# Editing an antibody Fv against the sulfur carrier protein ThiS

The target is the sulfur carrier protein ThiS from a Bdellovibrionales bacterium: MRVVVNGEPREAPPHVSLLDLLRTLDMEKPYIAVCVNMSCVPKFQFESFELQENDEIEILVPYQGG

The starting antibody Fv is: VH: QVQLVQSGAEVKKPGSSVKVSCKASGGSISDGFLSWVRQAPGQGLEWMGWILPAYGIVNYAQKFQGRVIITADESSNTAYMELNSLKSEDTAVYYCAKETVREGDEDVLITLLYLDIWGQGTMVTVSS VL: DIVLTQTPLSLPVSLGDQASISCRSSQSLLHSNGNTYFHWYLQKPGQSPKLLIYKVSNRFSGVPDRFSGSGSGTDFTLKISRVEAEDLGVYFCSQSLTLLKRTFGAGTKLELK

Folding the sequences together gives this model.
Amino acid sequence: MRVVVNGEPREAPPHVSLLDLLRTLDMEKPYIAVCVNMSCVPKFQFESFELQENDEIEILVPYQGG
Amino acid sequence: QVQLVQSGAEVKKPGSSVKVSCKASGGSISDGFLSWVRQAPGQGLEWMGWILPAYGIVNYAQKFQGRVIITADESSNTAYMELNSLKSEDTAVYYCAKETVREGDEDVLITLLYLDIWGQGTMVTVSS
Amino acid sequence: DIVLTQTPLSLPVSLGDQASISCRSSQSLLHSNGNTYFHWYLQKPGQSPKLLIYKVSNRFSGVPDRFSGSGSGTDFTLKISRVEAEDLGVYFCSQSLTLLKRTFGAGTKLELK
Repeated sequence: MRVVVNGEPREAPPHVSLLDLLRTLDMEKPYIAVCVNMSCVPKFQFESFELQENDEIEILVPYQGG
Repeated sequence: QVQLVQSGAEVKKPGSSVKVSCKASGGSISDGFLSWVRQAPGQGLEWMGWILPAYGIVNYAQKFQGRVIITADESSNTAYMELNSLKSEDTAVYYCAKETVREGDEDVLITLLYLDIWGQGTMVTVSS
Repeated sequence: DIVLTQTPLSLPVSLGDQASISCRSSQSLLHSNGNTYFHWYLQKPGQSPKLLIYKVSNRFSGVPDRFSGSGSGTDFTLKISRVEAEDLGVYFCSQSLTLLKRTFGAGTKLELK
């Protein structure tokens, strides 16, 4: 299954949850926000949120210098 | 109905700092994104950054990187923008604005669309 | 970066005229979810900007029927069927497709001849 993460195409397992994708990316962090198709998903829904083909995922982290 | 009320006008010297407050009423400062936008006299709108207070996440426009600090205090329902090392070209009206519109009826998703609620603006004059 | 180019920059009118303002985006603002993340704001003299039209053609609450938005992809138009005195000010187009950076057009000043 194809998804787009921060503008980069990636291959993901079919029916993967948002939480499992974040774990694969090593992005399960306490200060993170994730938006799918321009809608931000609350953290308590990460485990139950099933990703779909061609979902556009924006992972937002605290700003770090440059 | 959410409203944003900003602190009063300020006159500053070059090299100093300014901290503008933006207090929400009729809703939570933590509901969705809050942006800061400025407008120099006779000029267009310039986005400075946003904060997502519920997640503790900020993002700054590259132009202001290292000079701007955006914060929020949920207990006082107030956001702040601090701009350091002021220059004469920082003379502008500074606005806070919220992006709180949700598409559909689901309370668990926050949709990022547009700036529908604007503060009244804070004039900051930097004079040499 | 997505650049928004407004034309004209100044639009002199008489009250009762039809007015038309254009905005062109350097990239398509159509998202794969079917939405087009393009909006119009009005800043009246001495006031903060106010949302006028969202997602191309949707009038925000309280916006009169004489305002209409149209367009697709990269080309957008705001029309005012009969200009009233309260419509005078600067009109800004804006895009929200780029989550990390908002972009505004330079503005179109609607003013009396």

The site on ThiS includes strand residues A33, C35 and E58 to L60, a loop stretch from N37 to C40, and helical F44 and Q45. Antibody residues are marked VH or VL and numbered sequentially along each chain, not by an antibody numbering scheme. All structures and binding outcomes here are computational estimates, and none has been measured.

Each mutant is compared with the template, the best design so far. The first template is the starting Fv, which has no reliably modelled position on ThiS.

## CDR-H2, CDR-H3 and the VL loops

VH I57->W, in CDR-H2, ranks worse. A branched aliphatic side chain becomes a bulky indole, but neither version docks convincingly, so contacts cannot explain the result.

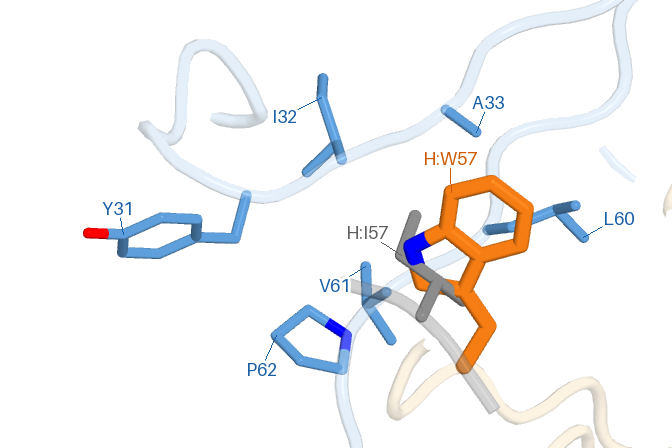
VH I57->W, with the old side chain in gray, the new one in orange, and ThiS Y31 to A33 and L60 to P62 in blue. Throughout, dashed lines are the polar contacts of just the one model drawn; the description keeps to bonds found in a majority of the models.

VH T111->H in CDR-H3, paired with VL H31->Y in CDR-L1, is inferior by the score. Both side chains grow and the pose remains uncertain. Neither edit can be blamed alone, and the starting Fv stays the template.

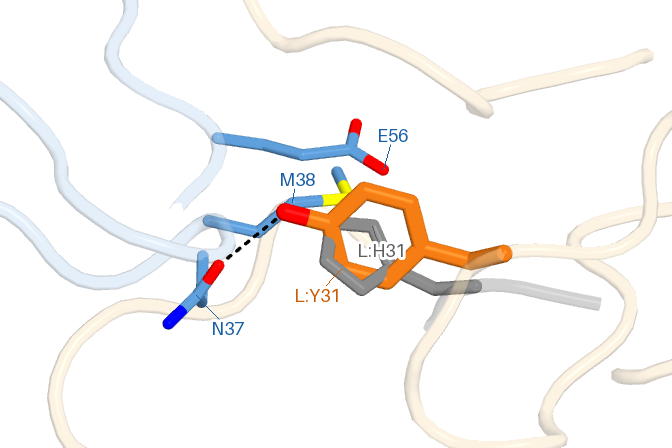
VL H31->Y beside ThiS N37, M38 and E56.

VL L100->R, in CDR-L3, is predicted to strengthen binding. A credible pose now appears, in which the arginine forms a salt bridge with ThiS E58 and a hydrogen bond to the backbone of ThiS I59. Leucine can make neither, so these polar links probably help fix the antibody's position. This mutant becomes the template.

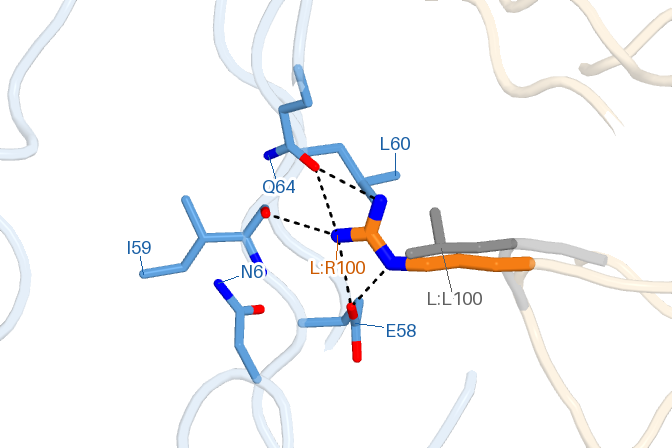
VL L100->R with ThiS N6, E58, I59, L60 and Q64.

## Around ThiS Q45, A33 and M38

VH D107->L, in CDR-H3, leaves the rank about the same. The aspartate only grazes ThiS Q45, whereas leucine rests against it. The closer contact brings no clear benefit, and the edit is not kept.

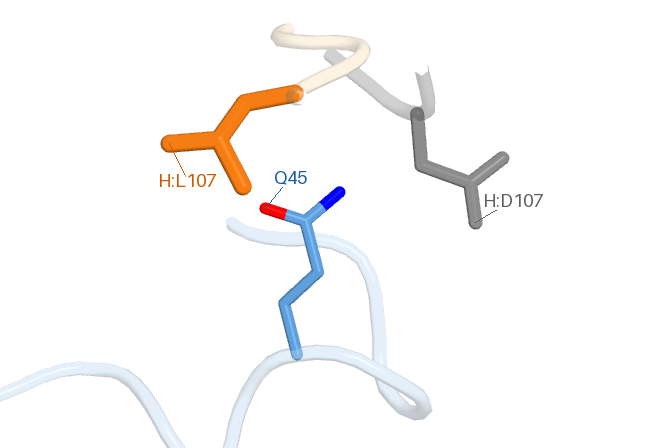
VH D107->L near ThiS Q45, with the old binder laid onto the new pose.

VH I57->T scores about level with the template. Isoleucine lies against a nonpolar patch of ThiS I32, A33, L60, V61 and P62. The smaller threonine retains ThiS A33 and L60 and hydrogen-bonds to the backbone of ThiS Y31, while VH Y55 gains contact with ThiS K43. The gains may offset the lost packing, and the template keeps isoleucine.

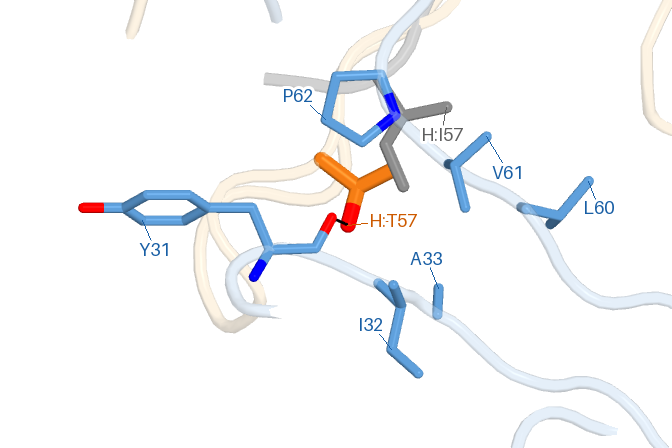
VH I57->T among ThiS Y31 to A33 and L60 to P62.

VH D107->N makes no clear difference to predicted binding. Where aspartate hardly reaches ThiS Q45, the neutral amide sits against it and forms a hydrogen bond. Such a bond may only replace one made with water. The edit is set aside.

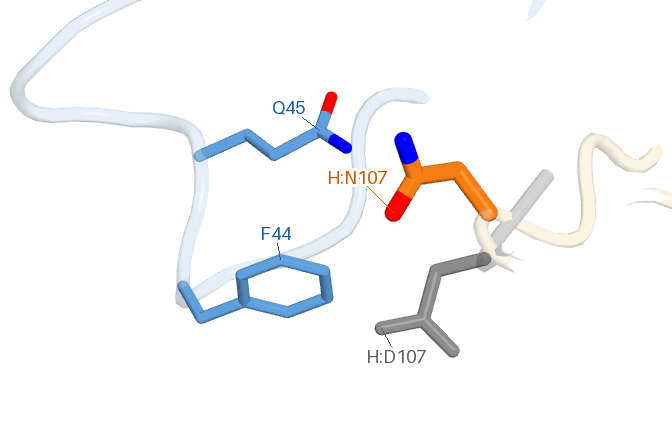
VH D107->N with ThiS F44 and Q45.

VL Y37->G, in CDR-L1, ranks far worse. The tyrosine lies against ThiS M38, and with glycine the complex is no longer reliably modelled. Aromatic rings are good partners for methionine, so the loss of that packing is a likely cause, though glycine may also loosen the loop.

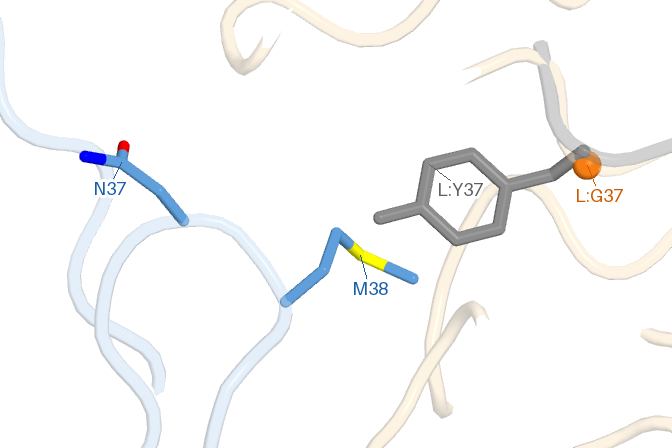
VL Y37->G near ThiS N37 and M38, with the mutant laid onto the template's pose.

With VH D107->S, the score is essentially unchanged. Serine gives up the faint contact with ThiS Q45, and VH T111 comes away from ThiS S39. Aspartate stays, but its charge appears unimportant in this template, since leucine, asparagine and serine all do about as well.

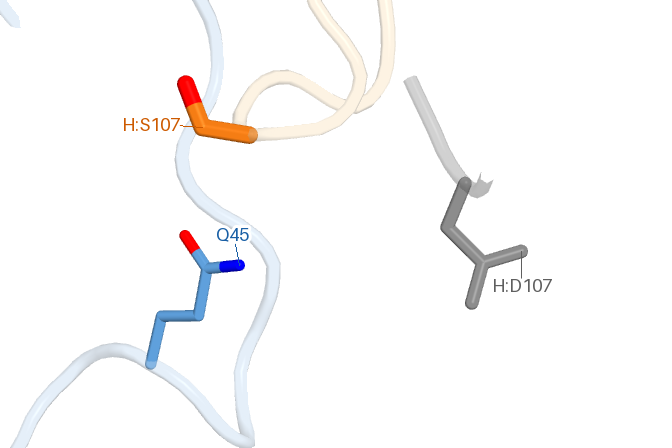
VH D107->S near ThiS Q45, with the old binder superimposed on the new pose.

VH G56->L, in CDR-H2, roughly ties with the template. Both residues merely brush ThiS P62. Elsewhere VH V58 gains ThiS Y63, while VH I57 loses ThiS I32 and VH T111 loses ThiS S39. The added side chain seems to shift contacts without improving the fit, and it is not adopted.

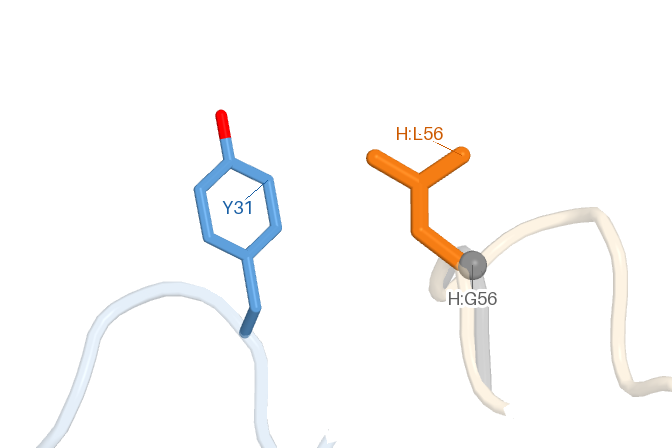
VH G56->L with ThiS Y31.

VH L52->R, in the same loop, is predicted to weaken binding greatly. Leucine has only marginal contact with ThiS A33, yet arginine leaves the Fv without a dependable pose. A long, charged side chain plausibly fits badly beside this nonpolar surface, or disturbs CDR-H2 itself. A position with little contact can still be sensitive to change.

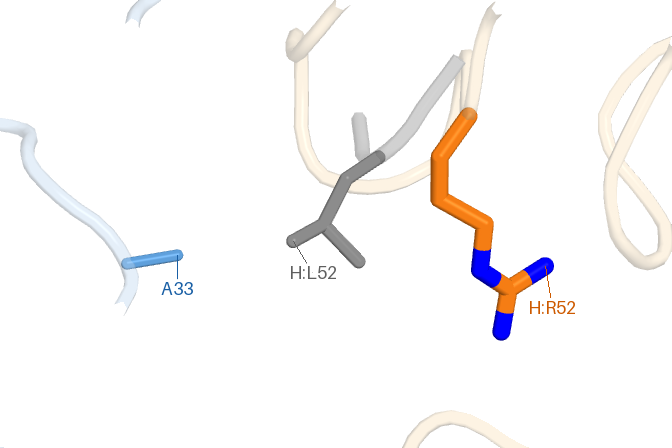
VH L52->R beside ThiS A33.

The pair VH I110->V and VL S32->Y ranks worse. In the template, VH I110 in CDR-H3 shares a backbone hydrogen bond with ThiS C40, and VL S32 in CDR-L1 just reaches ThiS E56. The mutant cannot be placed with confidence. Valine could in principle keep the backbone bond and tyrosine may be too large, but the two effects cannot be separated.

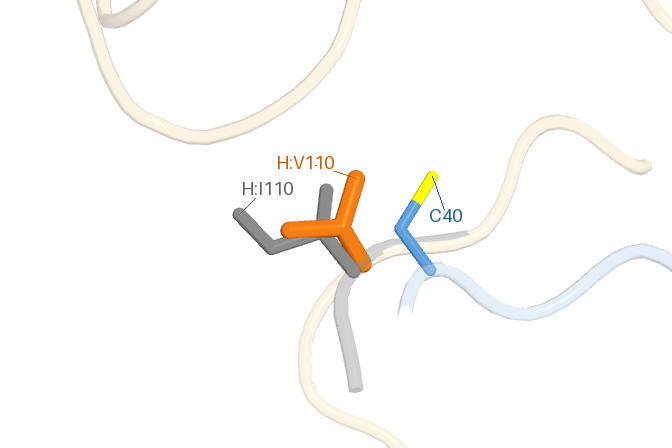
VH I110->V beside ThiS C40.

## CDR-L3 and CDR-L1

Together, VL L97->P and VL L99->I in CDR-L3 are far superior by the score. Their own partners do not change: VL residue 97 still skims ThiS M38, and VL residue 99 still nestles against ThiS C35, M38 and E58.

The differences lie elsewhere. VH F33 now meets ThiS L60, VH I110 settles against ThiS C40, and VH L112 forms a backbone hydrogen bond with ThiS M38. Meanwhile VH I57 loses ThiS I32, and VL H31 loses ThiS N37 and M38. Proline and beta-branched isoleucine both restrict the backbone, so they may shape CDR-L3 in a way that seats VH better. Neither can be credited alone, and both enter the template.

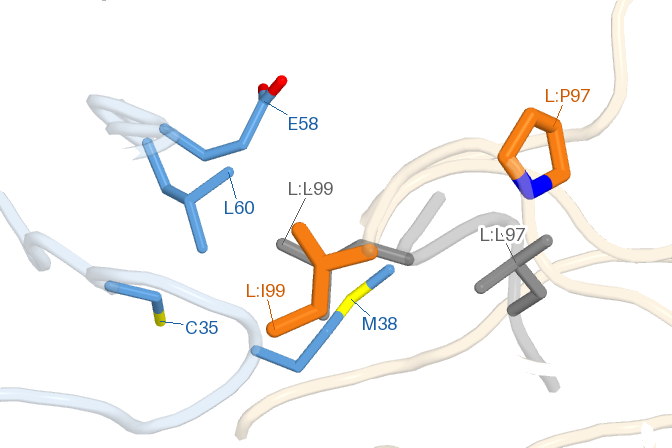
VL L97->P and VL L99->I with ThiS C35, M38, E58 and L60.

VL H31->S ranks better. Histidine and serine alike make only glancing contact with ThiS E56. Nearby, VL N33 gains a backbone hydrogen bond with ThiS N54 as VL S32 stops packing against that residue, and farther off VH Y60 meets ThiS Y63. The smaller side chain may let CDR-L1 align its backbone with the target. Serine is carried forward.

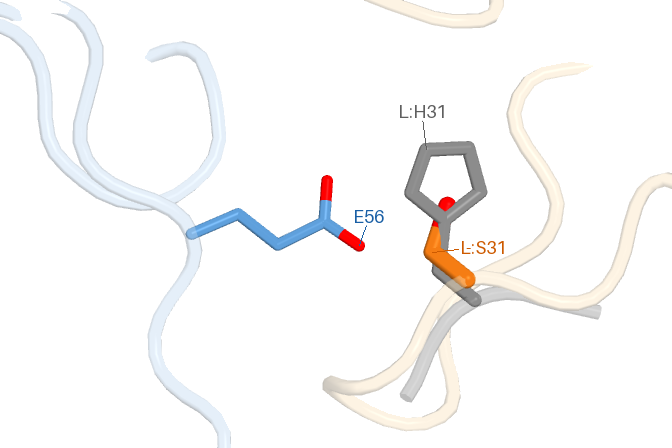
VL H31->S near ThiS E56.

## CDR-H3 along ThiS M38 to Q45

VH T111->W is far inferior by the score. Threonine fits against ThiS M38 and S39, between two VH residues that hydrogen-bond to the target's backbone. With tryptophan, no trustworthy pose remains, probably because the ring cannot fit where the chains run so close.

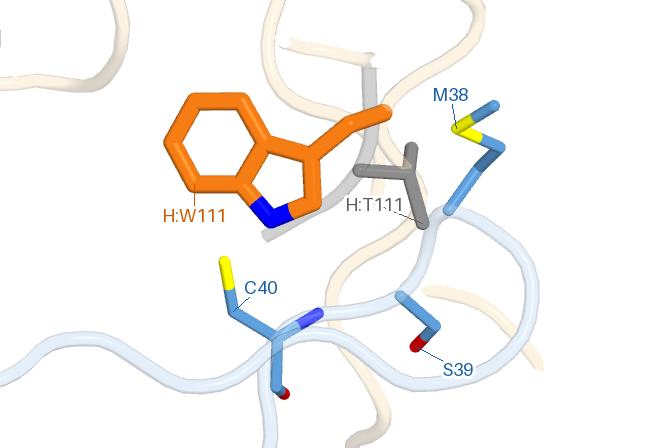
VH T111->W with ThiS M38, S39 and C40.

Combining VH L109->Y with VH I110->Y leaves predicted binding about where it was. VH L109 has no consistent partner, whereas its replacement lies against ThiS P42 and hydrogen-bonds to ThiS Q45, which also gains a bond from VH D107. VH Y110 keeps the backbone bond to ThiS C40 but loses the packing there, and VH T111 loses ThiS M38. Gains and losses appear to cancel, and the template stands.

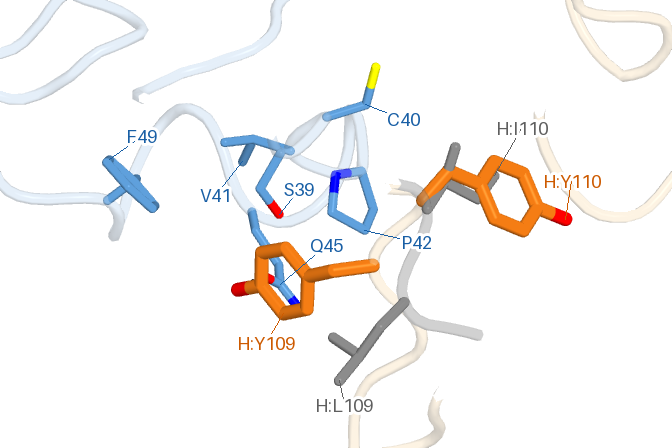
VH L109->Y and VH I110->Y with ThiS S39 to P42, Q45 and F49.

VH E103->V together with VH L109->Y ranks on a par with the template. Neither position holds a lasting target contact before or after, and VL N33 loses its backbone bond with ThiS N54. The contacts of VH Y109 in the previous mutant therefore seem to depend on context. Neither edit is kept.

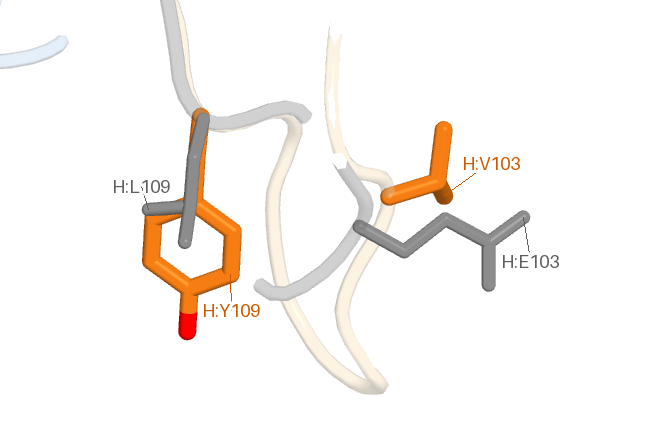
VH E103->V and VH L109->Y, with no ThiS residue close enough to be drawn.

VH I110->Y with the reversion VL P97->L is predicted to weaken binding. Tyrosine preserves both the backbone bond and the packing at ThiS C40. Leucine still grazes ThiS M38 but lacks proline's light contact with ThiS E56, and VH D107 parts from ThiS F44. Because VH I110->Y is tolerated in another pair, suspicion falls on losing the proline, although no mutant tests that alone.

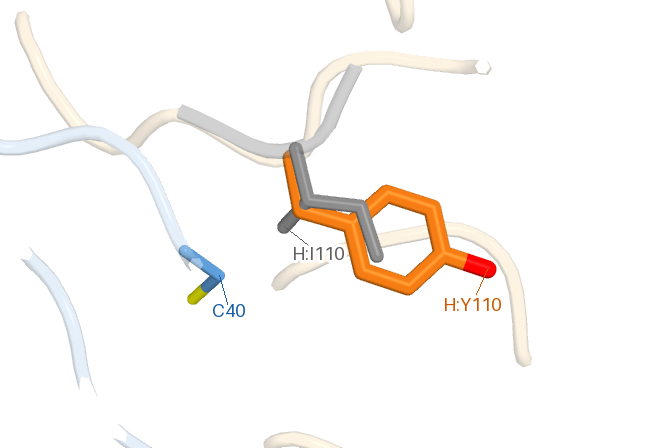
VH I110->Y beside ThiS C40.

## CDR-H2 and CDR-L1

VH Y55->F combined with VL N33->T ranks worse. Phenylalanine keeps the ring's contacts with ThiS I32 and A33. Threonine, however, loses asparagine's hydrogen bond and packing with ThiS N37 and its backbone bond with ThiS N54, and only skims those residues and ThiS D55.

VH V58, Y60 and Q65 also lose ThiS Y63, while VL S32 gains packing with ThiS E56 and VL R100 bonds to ThiS Q64. The lost CDR-L1 bonds and ThiS Y63 contacts are plausible causes, but neither edit is isolated.

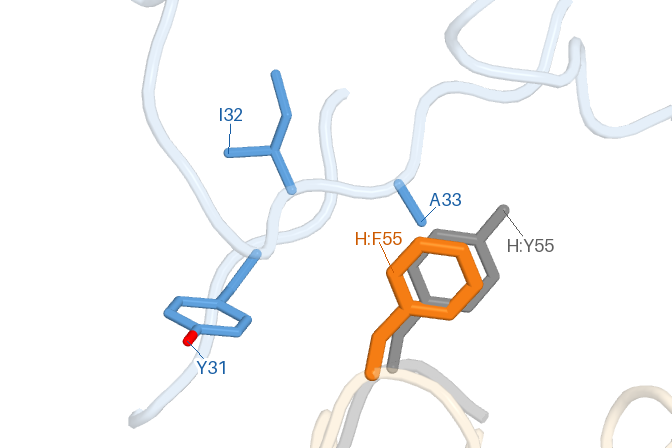
VH Y55->F with ThiS Y31, I32 and A33.

## The whole interface

The best design carries VL H31->S, L97->P, L99->I and L100->R, with VH unchanged. It ranks far better than the starting Fv, and its interface is predicted with confidence.

Its sequence is: VH: QVQLVQSGAEVKKPGSSVKVSCKASGGSISDGFLSWVRQAPGQGLEWMGWILPAYGIVNYAQKFQGRVIITADESSNTAYMELNSLKSEDTAVYYCAKETVREGDEDVLITLLYLDIWGQGTMVTVSS VL: DIVLTQTPLSLPVSLGDQASISCRSSQSLLSSNGNTYFHWYLQKPGQSPKLLIYKVSNRFSGVPDRFSGSGSGTDFTLKISRVEAEDLGVYFCSQSPTIRKRTFGAGTKLELK

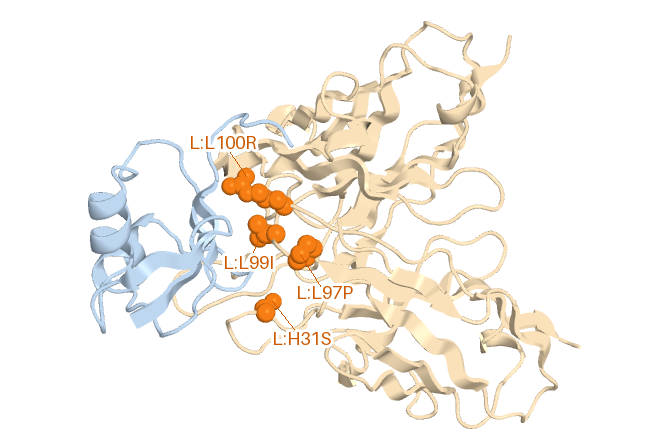
The final complex, with ThiS in pale blue, the Fv in pale orange and the side chains that differ from the start as orange spheres.

The predictions favor an arginine at VL 100 that pairs with ThiS E58, flanked by nonpolar packing. VL Y37, VL I99 and VH L113 gather around ThiS M38, while VH F33, W50, Y55 and I57 cover the patch around ThiS A33 and L60. VH I110 and L112 supply backbone hydrogen bonds, with a compact threonine between them, and VH V58, Y60 and Q65 hold ThiS Y63.

In the VL loops, the predictions prefer P97 together with I99, a small serine at 31, and the polar S32 and N33 facing ThiS N37, N54 and E56. They disfavor tryptophan at VH 111, arginine at VH 52 and glycine in place of the VL Y37 ring. Extra contacts with ThiS Q45 bring no predicted gain.